A phenylalanine lay on an exposed strand of the target, a cupin domain-containing protein from an unclassified Rathayibacter. With a nearby tyrosine it formed an aromatic patch, followed by a polar, acidic loop.

Target sequence: MAGGPGRRTEAYLFTAQPGQSDDVDFVHQGEEFVFVTEGTAMLTYADGASHTVSAGESITIETSRPHRWSVPADAGGAARYLLVTTPPGAPAG

Starting 64-residue minibinder: SPPRLVLYSATVIVKKPGKPILEVTALRAEDVYDVSPEARRRYEEALRERAKEMLRRRGWIVLN

Predicted complex (target, then binder):
Amino acid sequence: MAGGPGRRTEAYLFTAQPGQSDDVDFVHQGEEFVFVTEGTAMLTYADGASHTVSAGESITIETSRPHRWSVPADAGGAARYLLVTTPPGAPAG
Amino acid sequence: SPPRLVLYSATVIVKKPGKPILEVTALRAEDVYDVSPEARRRYEEALRERAKEMLRRRGWIVLN
């Protein structure tokens, strides 16, 4: 069946202050691209691995790996980041 | 005439106990035929509700 609900990329611009964090891990199908325009954001996986992403940097991750985003409490200011993600998809046709 | 590419946006303000507020602006680009202000308002209201749903699923309390 052509024309079923297609997967759509969703984009969100986050403005997050130091000490901000997701409370729970997120898991969904697809990939997530984050580009930081200001400050520093931190990505933490459920297994404890973490990555810092600073202004001008980007990262693409597989979102099937449980993860959460935060801004370190000792950051010097807010982080602004564009998060582009694939929502849970409908089956193709 | 061909559809026009329009950028839609909606801003949601959320909070969790003990955390600072978080500002989230949902963005969506669509090729649309109806570019009226009424269509924009309707689309952006729906976009805001989608963003609220996503944020509530992540444990946030919506303030607006």

All structures and effects came from computation, and none from experiment. The binder's second strand paired with the target strand bearing Y12 and F14, while its helix and loops touched the surrounding surface. Each candidate put swaps into the binder, starting from the running best, and the swaps were dropped unless it took over that role.

The first candidate combined P20→F, L27→F and R28→K. Binder P20 had rested on target Q17 and Q20, L27 had paired with target A11, and R28 had touched target E10. Should the binder carry these swaps, its affinity was predicted to fall sharply. No reliable bound arrangement emerged, leaving the cause open.

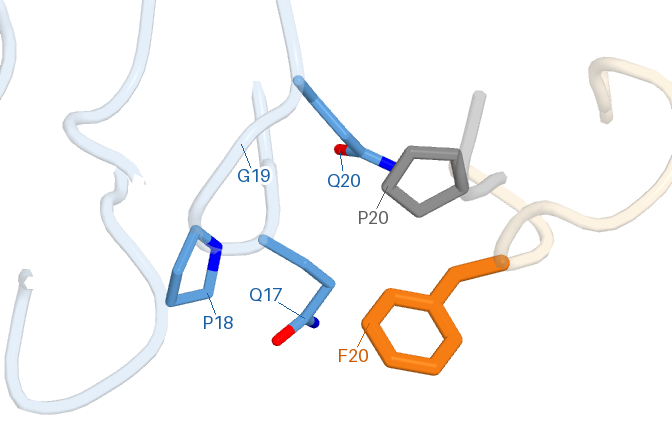
P20→F near target Q17 and Q20, with the old side chain gray, the new one orange and target residues blue. Dashes in these pictures mark polar contacts in a single prediction; some don't hold up in repeat predictions, and the text doesn't count them.

Next came K16→P, K19→R and L27→Y. Binder K16 had formed a salt bridge with target D23, K19 a hydrogen bond with target S21, and L27 a backbone bond with target A11. With these installed, the binder was modelled as far inferior. Its placement was uncertain; proline may have constrained the loop unfavorably.

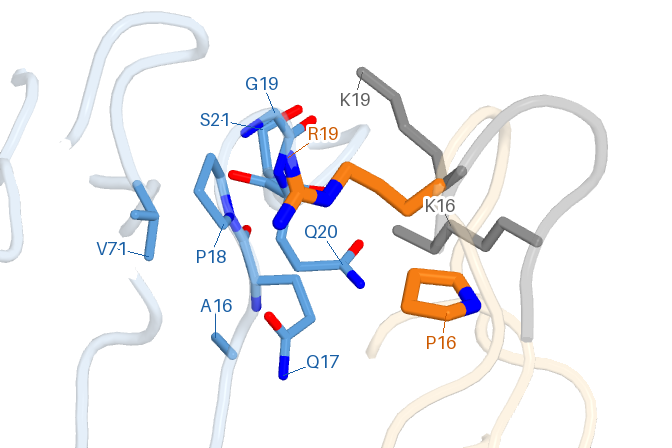
K19→R and K16→P near target G19, Q20 and S21, with the variant laid onto the earlier design's pose.

P20→Q, R28→L and E30→W replaced the proline against target Q17 and Q20, the arginine against target E10, and a glutamate without lasting contact. Swapped into the running best, they severely impaired predicted binding. The complex was too uncertain to explain why.

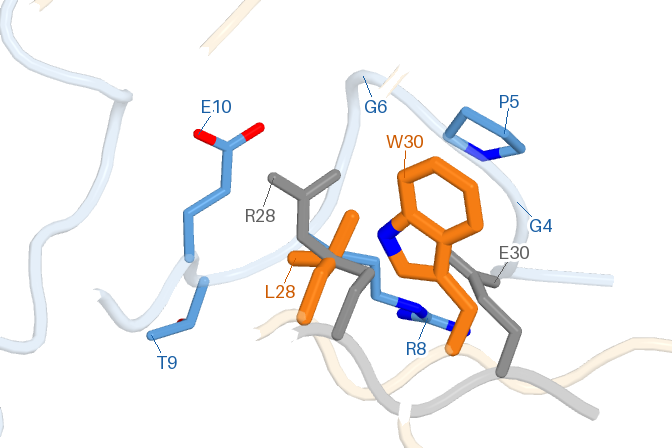
R28→L and E30→W near target R8, T9 and E10.

L22→V, E23→R and V24→I rewrote the pairing strand. Binder L22 had lain against target F14, A16 and Q20, E23 had paired with target T15, and V24 had covered target Y12 and F14. If these went ahead, the running best was expected to remain much the better binder. No dependable fit appeared, perhaps because the aromatic patch was sensitive to side-chain shape.

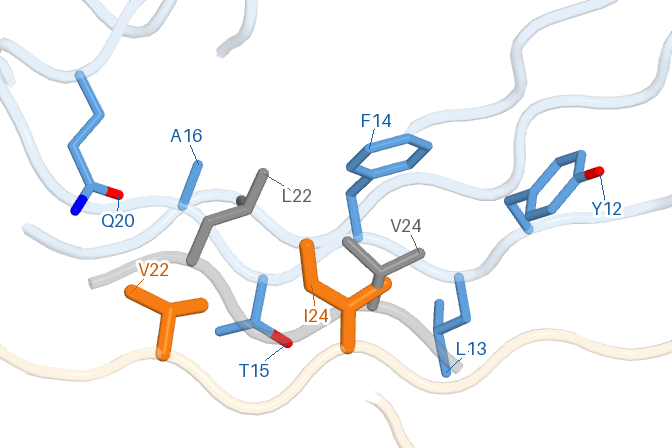
L22→V and V24→I beside target Y12, F14 and A16.

K16→Q, T25→I and A51→F altered the lysine bridging to target D23, the threonine paired with target L13, and an alanine grazing target Y12. They probably left the binder holding far less tightly, by the prediction. Its position was unresolved, though a phenyl ring could have crowded the space beside target Y12.

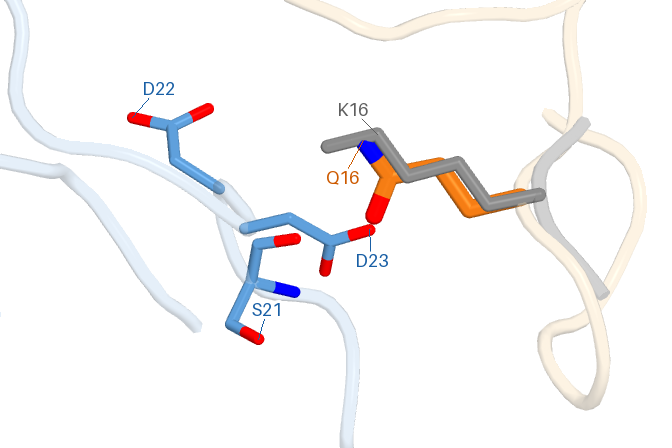
K16→Q near target S21, D22 and D23, with the variant laid onto the earlier design's pose.

K19→D and L22→M changed the partner of target S21 and the leucine on target F14, A16 and Q20. Under these swaps, predicted binding was worse. Binder D19 lost the hydrogen bond, and M22 kept only target F14 and A16. An aspartate may also have been unwelcome near the acidic loop.

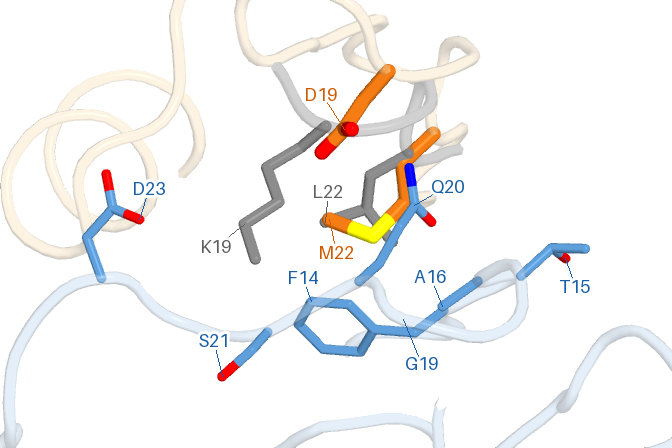
L22→M and K19→D near target F14, A16, Q20 and S21.

The following candidate took L22→F, R28→M and R58→S, at positions that had touched the target around F14, E10 and F26, respectively. Should the binder carry them, its affinity was expected to drop steeply. No trustworthy complex formed, so no single swap could be blamed.

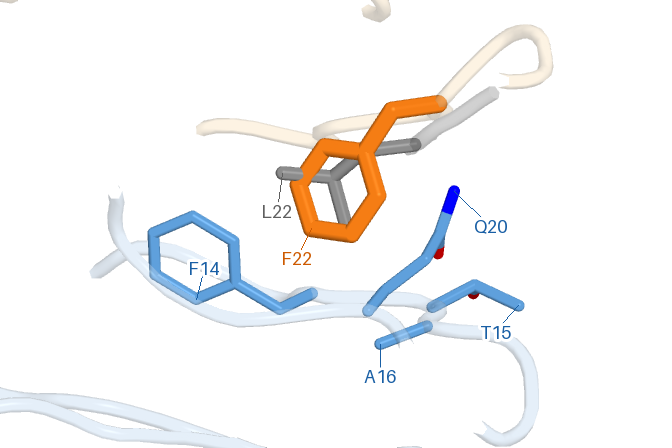
L22→F beside target F14, A16 and Q20.

K19→H, R28→S and R58→V replaced long basic side chains that had met target S21, E10 and F26. With these installed, the binder was predicted to be much inferior. It found no convincing placement; shedding positive charge near an acidic surface possibly contributed.

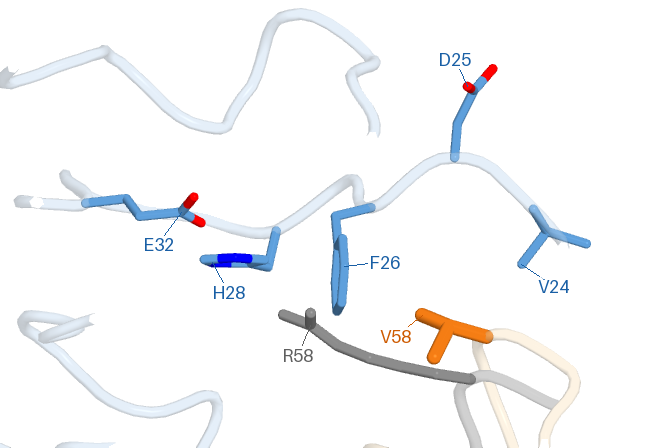
R58→V near target V24, F26 and E32.

K16→V, L22→I and Y43→H involved the salt bridge to target D23, the leucine on target F14, A16 and Q20, and a helix residue without steady contact. Swapped in, they impaired computed binding. Binder V16 only brushed target D23, and I22 retained just target Q20. Lost cover over the aromatic patch plausibly outweighed a new salt bridge from binder R58 to target D22.

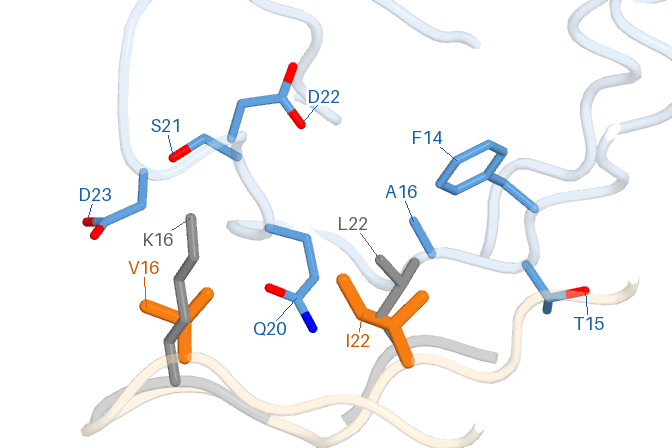
L22→I and K16→V near target F14, Q20 and D23.

K16→V was then paired with W60→Y. The lysine had bridged to target D23, and the tryptophan had leaned on target Q20. If this pair went ahead, the running best was predicted to be far outperformed, and the candidate replaced it. Binder V16 packed against target D23, while Y60 hydrogen-bonded to target Q20, D22 and the backbone of S21 and D22. Binder L55 and R57 also reached target F14 and F26. Tyrosine's hydroxyl, able to donate and accept hydrogen bonds, likely suited this polar loop, although neither swap was tested alone.

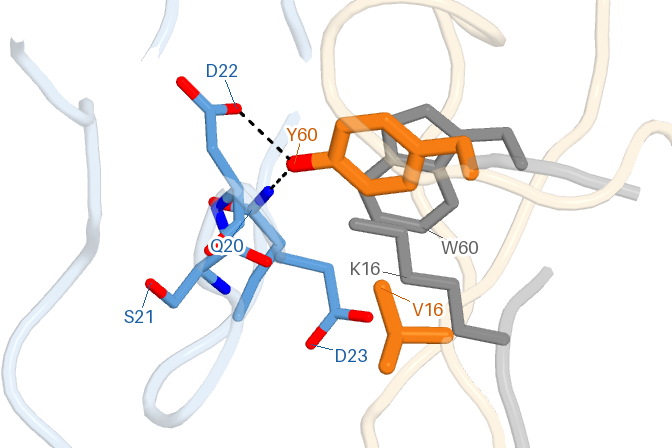
W60→Y and K16→V against target Q20, S21, D22 and D23.

L22→I and A46→R changed the leucine on target F14, A16 and Q20 and an alanine with no regular partner. The binder probably held less tightly, according to the model. Binder I22 kept the same partners, but P20 slipped off target Q17 and Y60 lost its bond to target Q20. With gains elsewhere, the contacts gave no clear explanation.

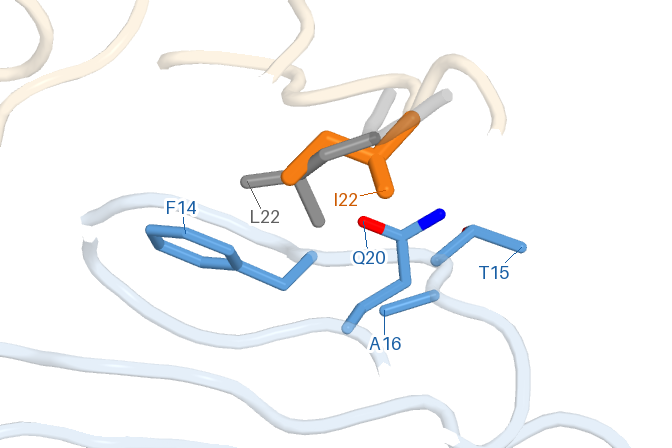
L22→I beside target F14, A16 and Q20.

V14→A, K19→Q and A51→G came next. Binder V14 had no steady contact, K19 by now only skimmed the target loop, and A51 grazed target Y12. Under these swaps, predicted binding was better, and this became the running best. Binder Q19 packed on target Q20 and S21 and hydrogen-bonded to the latter's backbone, while M54 reached target F14. The neutral amide may have fitted the loop better, though the two smaller residues could also have let the helix settle.

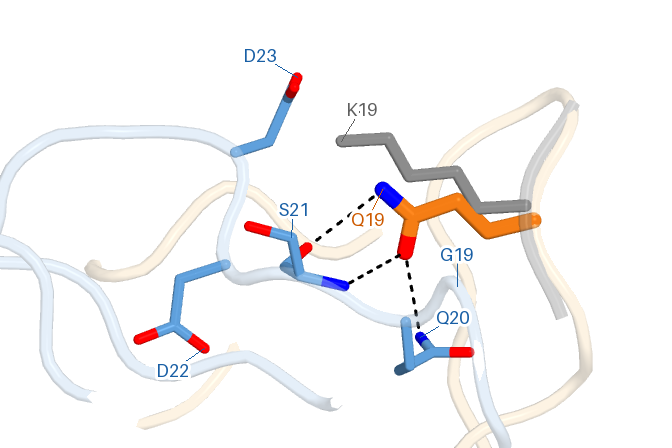
K19→Q beside target Q20, S21 and D23.

L22→R, R28→Q and Y60→L replaced the leucine on target F14, an arginine now close to the like-charged target R8, and the tyrosine bonded to target D22. Should the binder carry them, its computed affinity would fall greatly. Binder R22 traded its packing for a bond to the backbone of target S21, Q28 scarcely met target T9, and L60 lost contact. Any relief of repulsion was apparently too small to offset these losses.

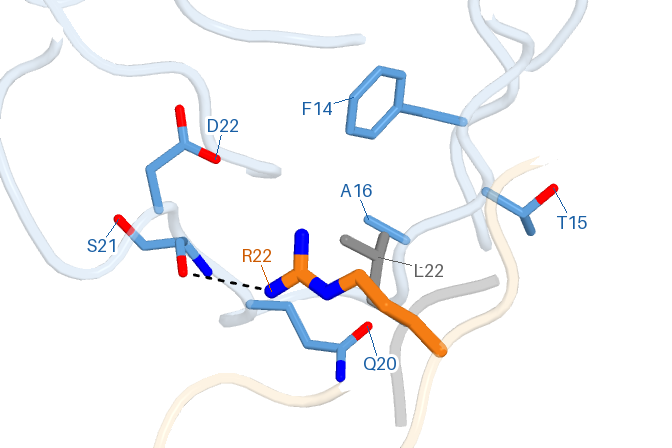
L22→R near target F14, Q20 and S21.

Q19→N and R50→Y altered the glutamine on target Q20 and S21 and the arginine salt-bridged to target E10. With both installed, the binder was modelled as inferior. The shorter N19 kept its hydrogen bond but lost its packing. Binder Y50 touched target P5 and hydrogen-bonded to target E10, while M54 and L55 left target F14. Losing the charge pair may have loosened the helix.

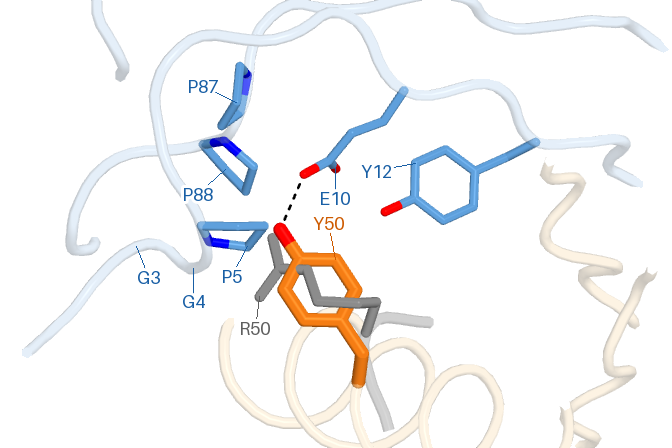
R50→Y near target P5, E10 and Y12.

V16→K, A26→V and A39→D changed residues touching target D23, target Y12 and nothing consistently, in that order. Swapped into the running best, they greatly impaired predicted binding. Binder K16 regained its salt bridge and V26 still met target Y12, but the binder shifted, pulling M54 and L55 off target F14. The bulkier valine may have acted as a wedge.

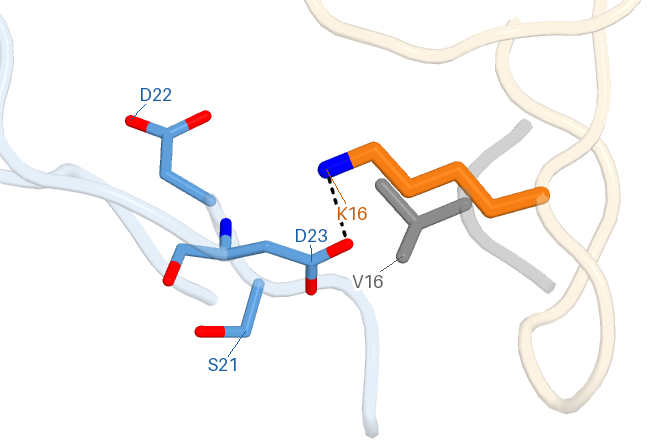
V16→K beside target S21, D22 and D23.

V16→K and Q19→K restored the original lysines, where valine had touched target D23 and glutamine target Q20 and S21. If these went ahead, the running best was expected to stay the better binder. Binder K16 bridged to target D23, but K19 hardly engaged the loop, and L55 and R57 lost their packing. A salt bridge exposed to water may have offered too little in return.

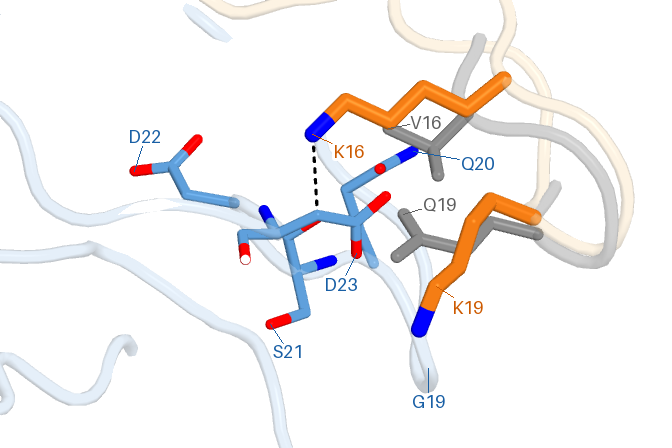
Q19→K and V16→K near target Q20, S21 and D23.

P20→Q and M54→W replaced the proline on target Q17 and the methionine on target Y12 and F14. The pair probably left binding far weaker, as computed. Both kept those partners, with W54 adding target L83 and binder Q20 a backbone bond to target Q20. However, binder R57 and R58 lost packing on target P88 and D22, hinting that the large ring disturbed the helix.

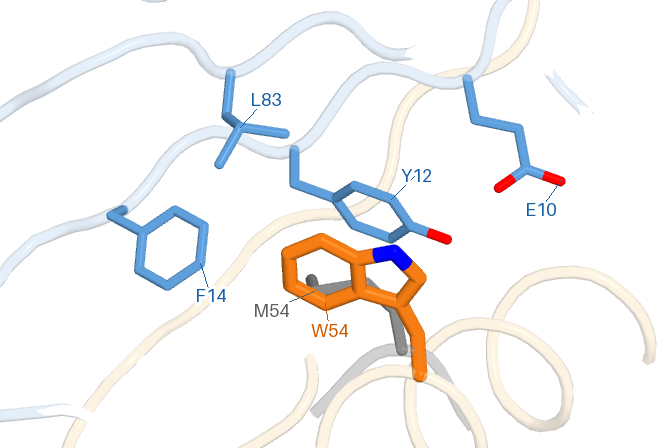
M54→W against target Y12, F14 and L83.

L27→Y, R28→G and Y60→G changed the leucine paired with target A11, the arginine near target R8 and the tyrosine on target D22. Under them, predicted binding was much worse. Binder Y27 added packing on target A11 and L13, but neither glycine held a contact, and R58 lost its bonds to target V24 and E32. Removing the tyrosine at 60 likely loosened the hold on the loop.

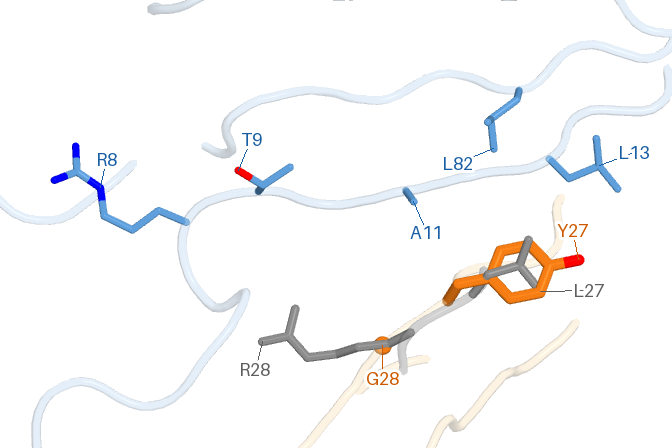
L27→Y and R28→G near target R8, A11 and L13.

The best design overall carried V14→A, K16→V, K19→Q, A51→G and W60→Y. It was predicted to bind far better than the start, through a confidently modelled interface.

Final sequence: SPPRLVLYSATVIAKVPGQPILEVTALRAEDVYDVSPEARRRYEEALRERGKEMLRRRGYIVLN

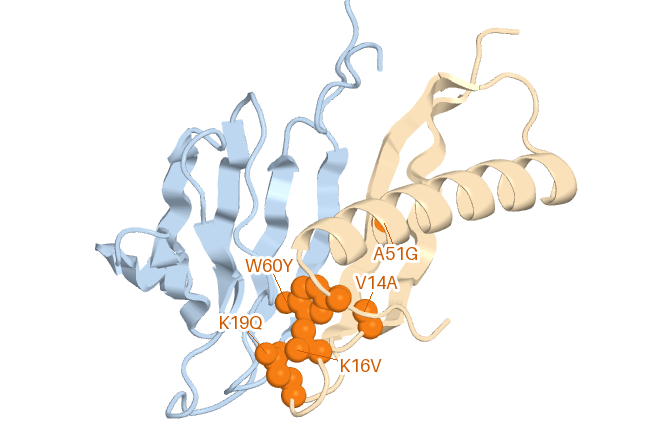
The final complex, with the target pale blue, the binder pale orange and side chains differing from the start as orange spheres.

The predictions favored a binder strand whose positions 23, 25 and 27 paired by backbone with target T15, L13 and A11. Over target Y12 and F14 they favored modest nonpolar side chains: binder L22, V24, A26, M54 and L55. At the target's polar loop they favored tyrosine at binder position 60, glutamine at 19, valine at 16 and proline at 20. Binder arginines completed the interface, R50 with target E10, R57 with target F26 and P88, and R58 with target D22, F26 and E32.

Because swaps always came in groups, the warnings remained inferences. The predictions argued against replacing binder L22, adding bulk beside target Y12, shortening the arginines, or stripping position 60 of its polar ring.